Minibinder design against a GFA family protein

The starting design is an 82-residue helical minibinder that lies against a GFA family protein from the Rhizobium/Agrobacterium group, mainly through its helix 2. All structures and outcomes here are computed, not measured in an assay.

Target sequence: MAPRLGGCLCGNVRYAAVGEPVSVSICHCASCRKSAGAPSVAWAVYALGDFRITKGAMTVYASSSGVQRGHCGACGTCLTFYELGEETIDITLASLDDPDQLCPTKEIWLSHRLPWEVVSRERSGFEECSPPSD

Starting binder: DEALRRRAIEVLDRAGARAGMSEAERRWINISFSGYIDDPERARLMLDLGDPRAAQIRRDLERYARQVNPAFLEAFKEEARR

Folding the sequences together gives this model.
Amino acid sequence: MAPRLGGCLCGNVRYAAVGEPVSVSICHCASCRKSAGAPSVAWAVYALGDFRITKGAMTVYASSSGVQRGHCGACGTCLTFYELGEETIDITLASLDDPDQLCPTKEIWLSHRLPWEVVSRERSGFEECSPPSD
Amino acid sequence: DEALRRRAIEVLDRAGARAGMSEAERRWINISFSGYIDDPERARLMLDLGDPRAAQIRRDLERYARQVNPAFLEAFKEEARR
């Protein structure tokens, strides 16, 4: 299958994601908001083996136990969220070249949602993260 | 080309091990730097950080080490040395 391509604002960091995402969601948690400087962040979740940096290198911030947030060191674009040892990686939907080809189906961490945010009733909503995998 | 790629992967992995990084951490470094590893010219420069054309690669390695593992940069230089 043809990969979906994306990257940072300045073009220094590029990536490819093969196939379809496992899920597409919007996160309202404080960490995502601060990391991106945004009221919420849309993520496309891929199998780790389906994701590859194709140009440059990410700068990584180790934000909490095992969590790695990738971004462009030159322009600051947030690109990835990855928990060490997991088999999936989250890619910021907005950093894809064609982000409108994917549509979020759920919203998570609604308990941390800013009060002026309007949340669509067409998406499944979770007060915290989606149910954890065992 | 393929030999350069394999050498760059090997140097990154051994540097991570020398710096005490787990297998998961070493896998993540490979992913984070795959844009350099998969380009033969960049892989060559990654293995020769003294080359002026490697300045951006050197900066990225320094930044990674500063933010994630301070021992990694020296470990990388030692493993790349021939």
């Amino acid at each position: 299958m043809a990969p979906r391509l994306g990257g940072c604002l300045c073009g220094n960091v590029r990536y490819a994601a093969v196939g379809e995402p496992v899920s597409v969601s919007i996160c309202h948690c404080a960490s995502c908001r601060k990391s991106a400087g945004a009221p919420s962040v849309a993520w496309a979740v891929y199998a780790l083996g389906d994701f590859r940096i194709t140009k440059g290198a990410m700068t990584v911030y180790a934000s909490s136990s095992g969590v790695q947030r990738g971004h462009c060191g030159a322009c600051g674009t947030c690109l990835t969220f990855y928990e060490l040892g997991e088999e999936t990686i989250d890619i910021t939907l907005a950093s894809l070249d064609d982000p409108d080809q994917l549509c979020p189906t759920k919203e998570i961490w609604l308990s941390h949602r800013l009060p002026w945010e309007v949340v669509s009733r067409e998406r499944s909503g979770f007060e915290e993260c989606s149910p954890p995998s065992d | 080309d393929e030999a350069l790629r394999r050498r760059a992967i090997e140097v990154l992995d051994r540097a991570g091990a020398r710096a005490g990084m787990s297998e998961a951490e070493r896998r993540w470094i490979n992913i984070s730097f795959s844009g350099y590893i998969d380009d033969p010219e960049r892989a060559r420069l990654m293995l020769d950080l003294g080359d002026p054309r490697a300045a951006q690669i050197r900066r990225d390695l320094e930044r990674y080490a500063r933010q994630v593992n301070p021992a990694f940069l020296e470990a990388f230089k030692e493993e790349a040395r021939r």

On helix 2, Trp28 rests among target residues including Met58, Val60 and Tyr82. Binder Ser32 and Gly35 make backbone hydrogen bonds to target Met58 and Ile53, while binder Arg27 and Asp38 form salt bridges with target Glu87 and Arg52. Helix 4 meets target Thr59 and Val60.

Round 1. The alanine 65 to serine variant is predicted to keep about the starting affinity. Neither side chain at this helix 4 position touches the target steadily, so the added hydroxyl has no partner there. The starting design is kept.

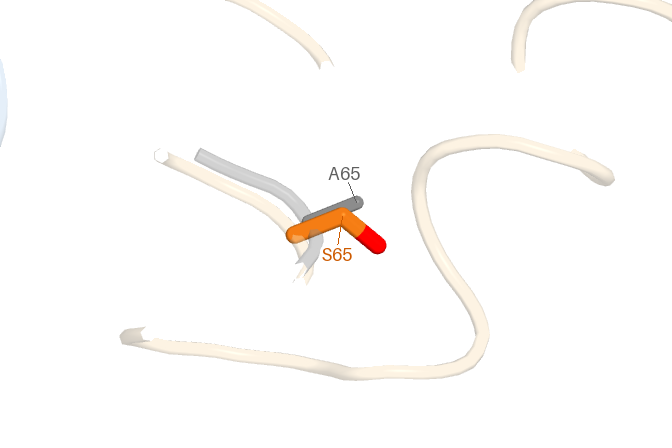
Alanine 65 to serine, with no target residue near enough to draw; close-ups show the old side chain in gray, the new in orange and target residues in blue. Throughout, dashed lines are the polar contacts of just the one model drawn; the text counts only contacts that most of the models share.

Round 2. The predicted outcome of arginine 5 to tyrosine is a large loss of binding. Arg5, on helix 1, sits near the like charge of target Arg52, and tyrosine makes no steady contact. Removing a repulsion might seem helpful, so the contacts do not explain the loss. Arg5 stays.

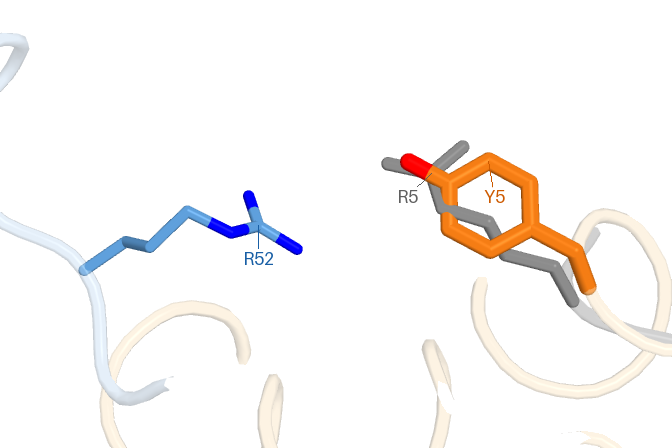
Arginine 5 to tyrosine, with target Arg52.

Round 3. For aspartate 39 to asparagine, the model expects binding to hold. This loop position has no steady target contact with or without its charge. The replacement is not kept.

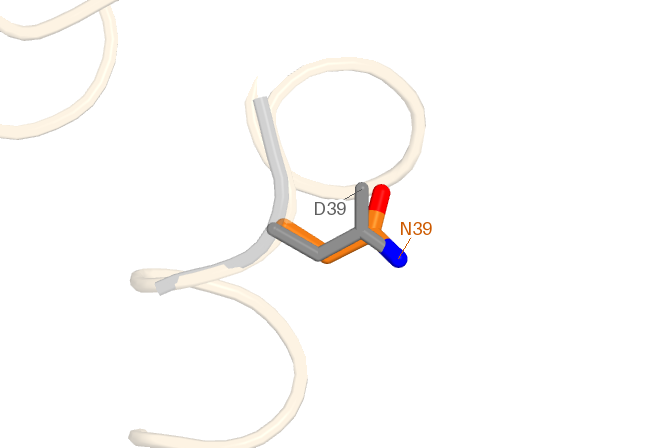
Aspartate 39 to asparagine, with no target residue in range.

Round 4. If alanine 17 is changed to glutamate, predicted binding is better. Neither residue, on helix 1, contacts the target, so the effect is presumably indirect. Binder Ser32 now packs against target Met58 and binder Gln67 against target Val60, while binder Arg63 loses its hydrogen bond to target Thr59 and binder Val68 draws away from Val60. This becomes the best design so far.

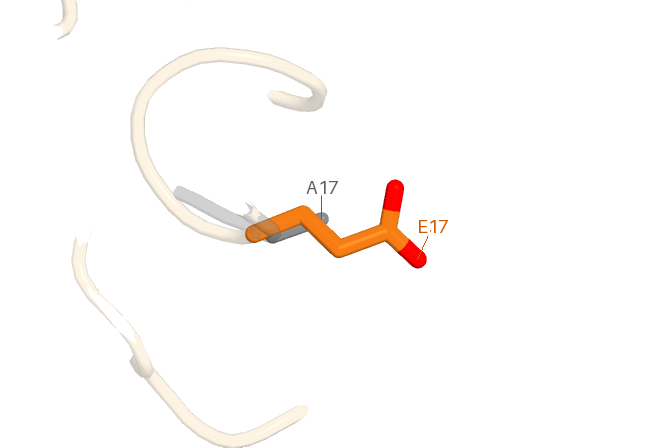
Alanine 17 to glutamate, with no target residue in range.

Round 5. The variant combining tryptophan 28 to leucine, alanine 65 to serine and valine 68 to glutamine is predicted to gain affinity. Leu28 covers less of the patch, keeping target Val60, Gln68 and Tyr82. Where valine only grazed the target, binder Gln68 packs against target Val60 and hydrogen bonds to its backbone and to the target's own Gln68. Ser65 still makes no contact, and binder Gln67 leaves Val60. The new hydrogen bonds are a plausible cause, but this round cannot apportion credit. All three replacements are carried forward.

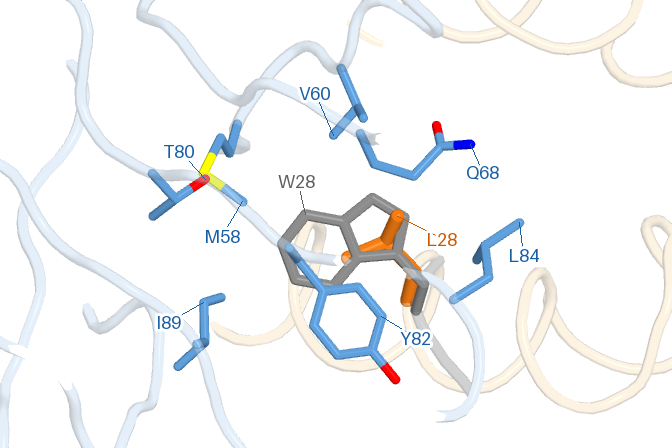
Tryptophan 28 to leucine, with target residues including Met58, Val60, Gln68, Tyr82 and Leu84.

Round 6. Together, serine 34 to isoleucine, glutamine 67 to leucine and glutamine 68 to leucine bring a large predicted loss. The model cannot place this binder with confidence. The new side chains cannot make the hydrogen bonds from binder Ser34 and Gln68 to the target backbone at Ile53 and Val60, which may matter, though no single replacement can be blamed. None is kept.

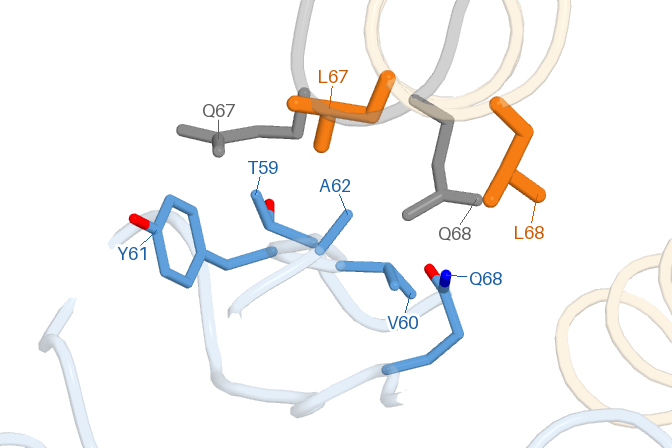
Glutamines 67 and 68 to leucine, with target Thr59, Val60, Tyr61, Ala62 and Gln68.

Round 7. For glutamine 68 to methionine, the model expects binding to fall. Methionine packs against target Val60, Ala62 and Gln68 but loses the glutamine's hydrogen bonds. With a side chain of similar length, this suggests that the amide is what suits this strand. Binder Gln68 stays.

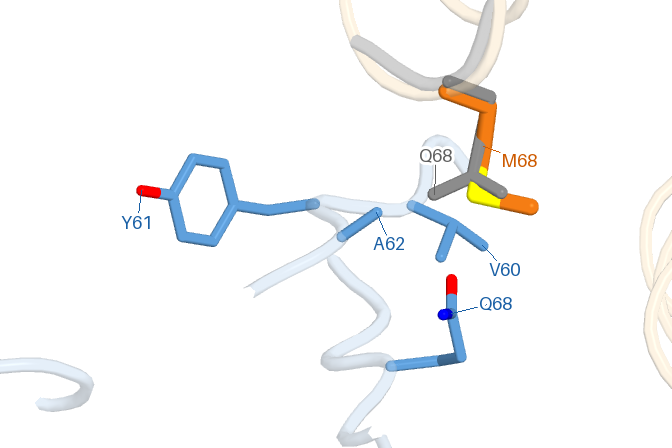
Glutamine 68 to methionine, with target Val60, Tyr61, Ala62 and Gln68.

Round 8. If arginine 42 is changed to alanine, binding is expected to be better. This helix 3 position has no steady target contact either way, and elsewhere binder Leu28 merely loses touch with target Val60. The contacts leave the gain unexplained. This is now the best design so far.

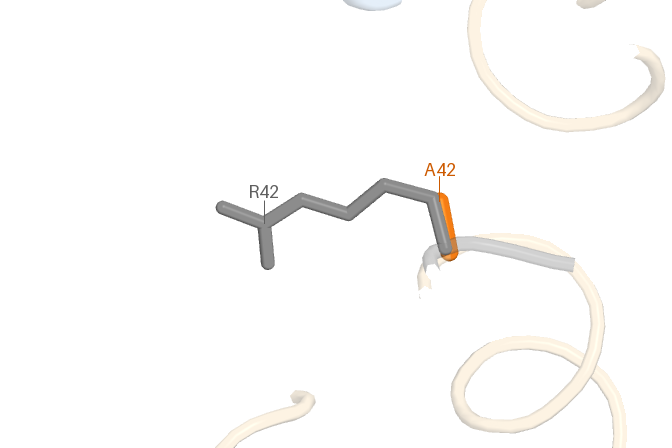
Arginine 42 to alanine, with no target residue in range.

Round 9. The variant with arginine 5 to tyrosine, glutamate 25 to phenylalanine and glutamine 67 to isoleucine is predicted to lose much of its affinity. No reliable binding arrangement emerges. Previously, binder Glu25 lay against target Leu84, and binder Gln67 against target Thr59 and Tyr61. Tyr5 did badly alone in round 2, so little can be concluded about the other replacements. All are dropped.

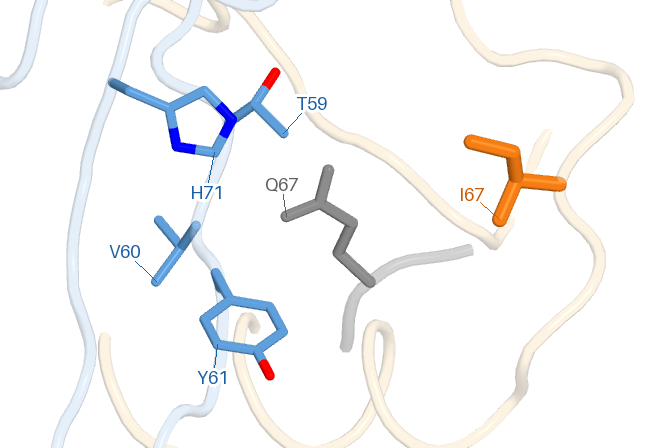
Glutamine 67 to isoleucine, laid onto the earlier design's pose, with target Thr59, Val60, Tyr61 and His71.

Round 10. The computed outcome of leucine 28 to phenylalanine is a large loss. Leucine touches target Gln68 and Leu84, whereas the ring reaches target Met58, Val60, Gln68, Tyr82 and Ile89 but leaves Leu84. Binder Gln67 loses target Tyr61, and binder Arg63 gains target Thr59. The ring may shift the fit, but size alone is a doubtful explanation, since the starting design accommodated tryptophan. Leu28 stays.

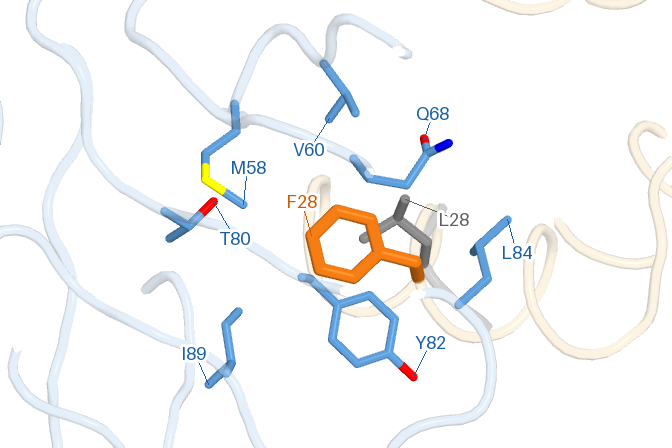
Leucine 28 to phenylalanine, with target residues including Met58, Val60, Gln68, Tyr82 and Leu84.

Round 11. For glutamate 25 to proline, phenylalanine 33 to tyrosine and aspartate 38 to glutamate together, the model expects binding to fall sharply. Pro25 only brushes target Leu84, Tyr33 keeps the contact with target Ala57, and Glu38 loses the salt bridge to target Arg52 despite retaining the charge. Binder Asp60 and Arg63 also let go of target Ala57 and Gly73. The lost bridge or a proline-distorted helix 2 could contribute. None is kept.

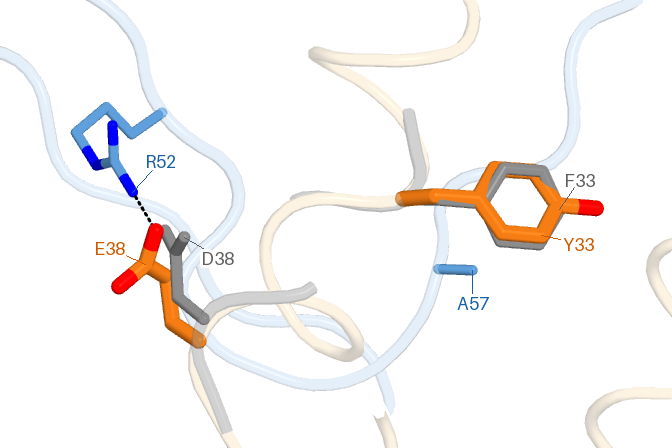
Phenylalanine 33 to tyrosine and aspartate 38 to glutamate, with target Arg52 and Ala57.

Round 12. If glycine 35 is changed to glutamine, predicted binding is far poorer. The model finds no dependable placement. Glycine's backbone hydrogen bonds to that of target Ile53, and such a close approach probably leaves no room for a long side chain. Gly35 stays.

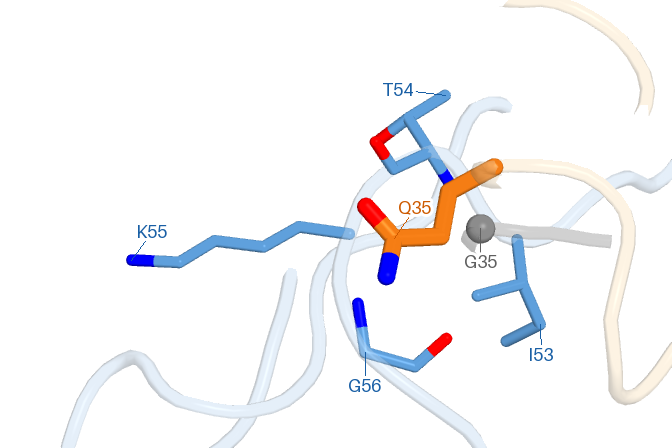
Glycine 35 to glutamine, with target Ile53, Thr54, Lys55 and Gly56.

Round 13. The aspartate 60 to isoleucine variant is predicted to lose considerable affinity. Aspartate rests against target Ala57, which isoleucine hardly reaches. Further along helix 4, Arg63 trades packing on target Gly73 for Thr59, and Gln67 loses target Thr59 and Tyr61. Although binder Leu28 regains target Val60, helix 4 appears less well seated. Asp60 stays.

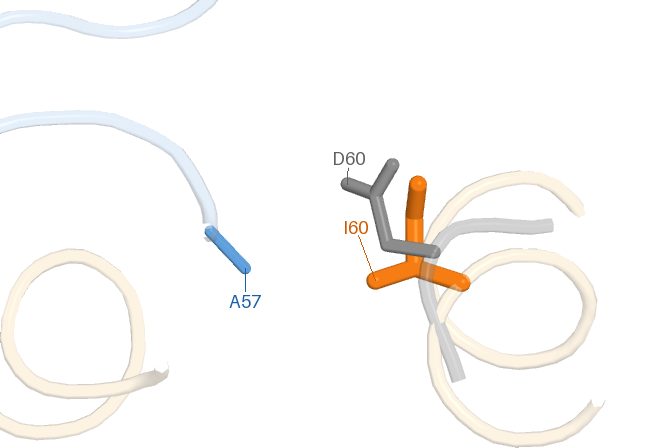
Aspartate 60 to isoleucine, with target Ala57.

Round 14. Arginine 27 to alanine, serine 34 to glutamate and glutamine 56 to isoleucine together give a large predicted loss. The binder's position becomes uncertain. Ala27 cannot bridge to target Glu87, and Glu34 lacks the small hydroxyl suited to the backbone of target Ile53. Binder Gln56 had only skimmed target Asn12. Their separate effects are unknown, and all are dropped.

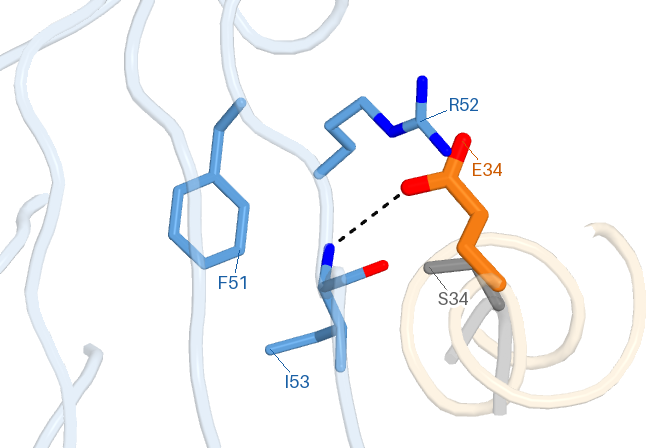
Serine 34 to glutamate, with target Phe51, Arg52 and Ile53.

Round 15. For leucine 28 to serine, aspartate 60 to phenylalanine and glutamine 68 to tryptophan, the model expects binding to fall steeply. Ser28 swaps packing for a hydrogen bond to target Gln68, and Phe60 spreads over target Ala57, Met58 and Thr59. Trp68 packs much as methionine did, again without hydrogen bonds. Binder Ala24 and Glu25 leave target Leu84, and binder Tyr64 leaves target Val60. The added aromatic surface apparently does not compensate, and the variant is dropped.

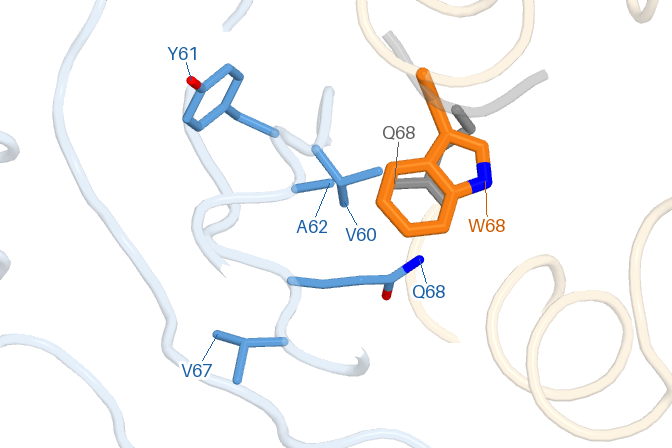
Glutamine 68 to tryptophan, with target Val60, Tyr61, Ala62, Val67 and Gln68.

Round 16. If glutamate 25 is changed to threonine, binding is expected to be much poorer. The shorter side chain scarcely meets target Leu84. Binder Gln68 also loses its hydrogen bond to the backbone of target Val60, though binder Leu28 regains contact with that valine. Glutamate's reach or greater helix preference may matter. Glu25 stays.

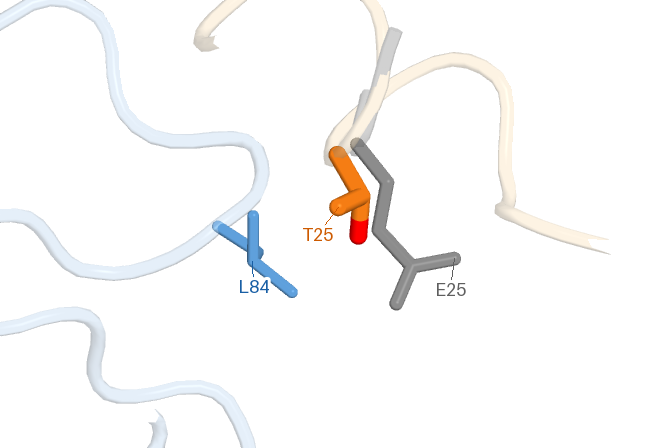
Glutamate 25 to threonine, with target Leu84.

Round 17. The leucine 28 to arginine variant is predicted to lose much of its affinity. The model settles on no convincing complex. The contacts with target Gln68 and Leu84 lie in a largely nonpolar patch, where burying a charge is probably costly. Leu28 stays.

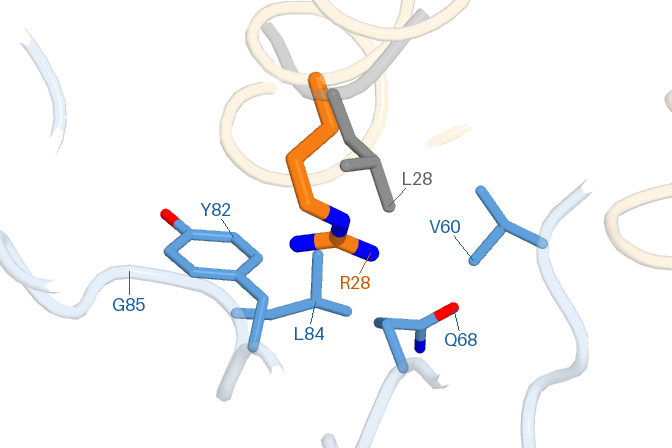
Leucine 28 to arginine, laid onto the earlier design's pose, with target Val60, Gln68, Tyr82, Leu84 and Gly85.

Round 18. The predicted outcome of arginine 63 to proline is a large loss. Arginine packs against target Gly73 and hydrogen bonds to its backbone, while proline touches target Thr59 instead. Binder Gln67 loses Thr59, and binder Gln68 loses its hold on target Val60, though binder Leu28 regains that valine. Proline may distort helix 4 as well as removing a hydrogen bond. Arg63 stays.

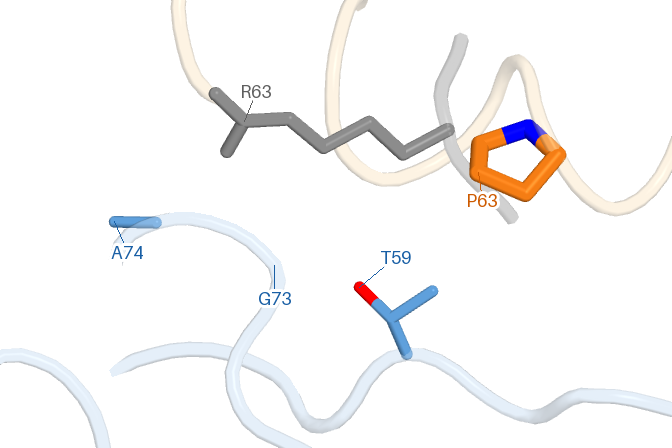
Arginine 63 to proline, with target Thr59, Gly73 and Ala74.

The best design overall comes from round 8 and carries Glu17, Leu28, Ala42, Ser65 and Gln68. Its interface is modelled with confidence, and it is predicted to bind far better than the start.

Final binder: DEALRRRAIEVLDRAGERAGMSEAERRLINISFSGYIDDPEAARLMLDLGDPRAAQIRRDLERYSRQQNPAFLEAFKEEARR

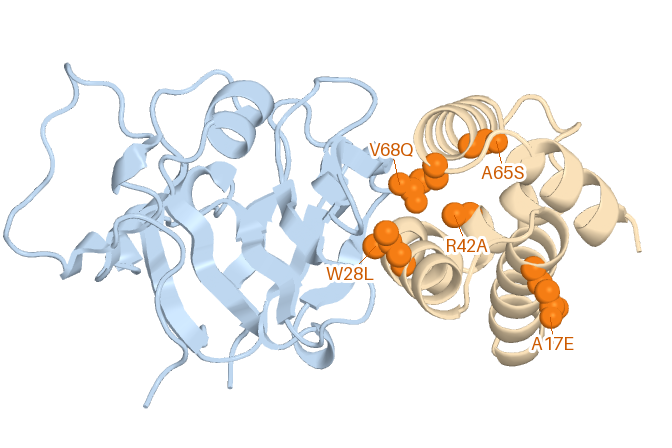
The final complex, with the target in pale blue, the binder in pale orange and side chains that differ from the start as orange spheres.

For this target, the predictions favor a close approach to its backbone by helix 2. Binder Gly35 and Ser34 suit target Ile53, and binder Ser32 pairs with target Met58. On either side, binder Arg27 and Asp38 meet target Glu87 and Arg52, although positions 27, 34 and 38 were only changed in combinations. Near target Leu84, leucine is favored at binder position 28 over phenylalanine or arginine, and glutamate at 25 over threonine.

On helix 4, the predictions favor polar side chains: Asp60 beside target Ala57, Arg63 reaching target Gly73, and Gln68 hydrogen bonding to target Val60 and Gln68. They also favor keeping binder Arg5 and adopting Glu17 and Ala42, for reasons the contacts do not establish. They argue against a long side chain at 35, prolines in the contacting helices, and trading hydrogen bonds for extra hydrophobic contact.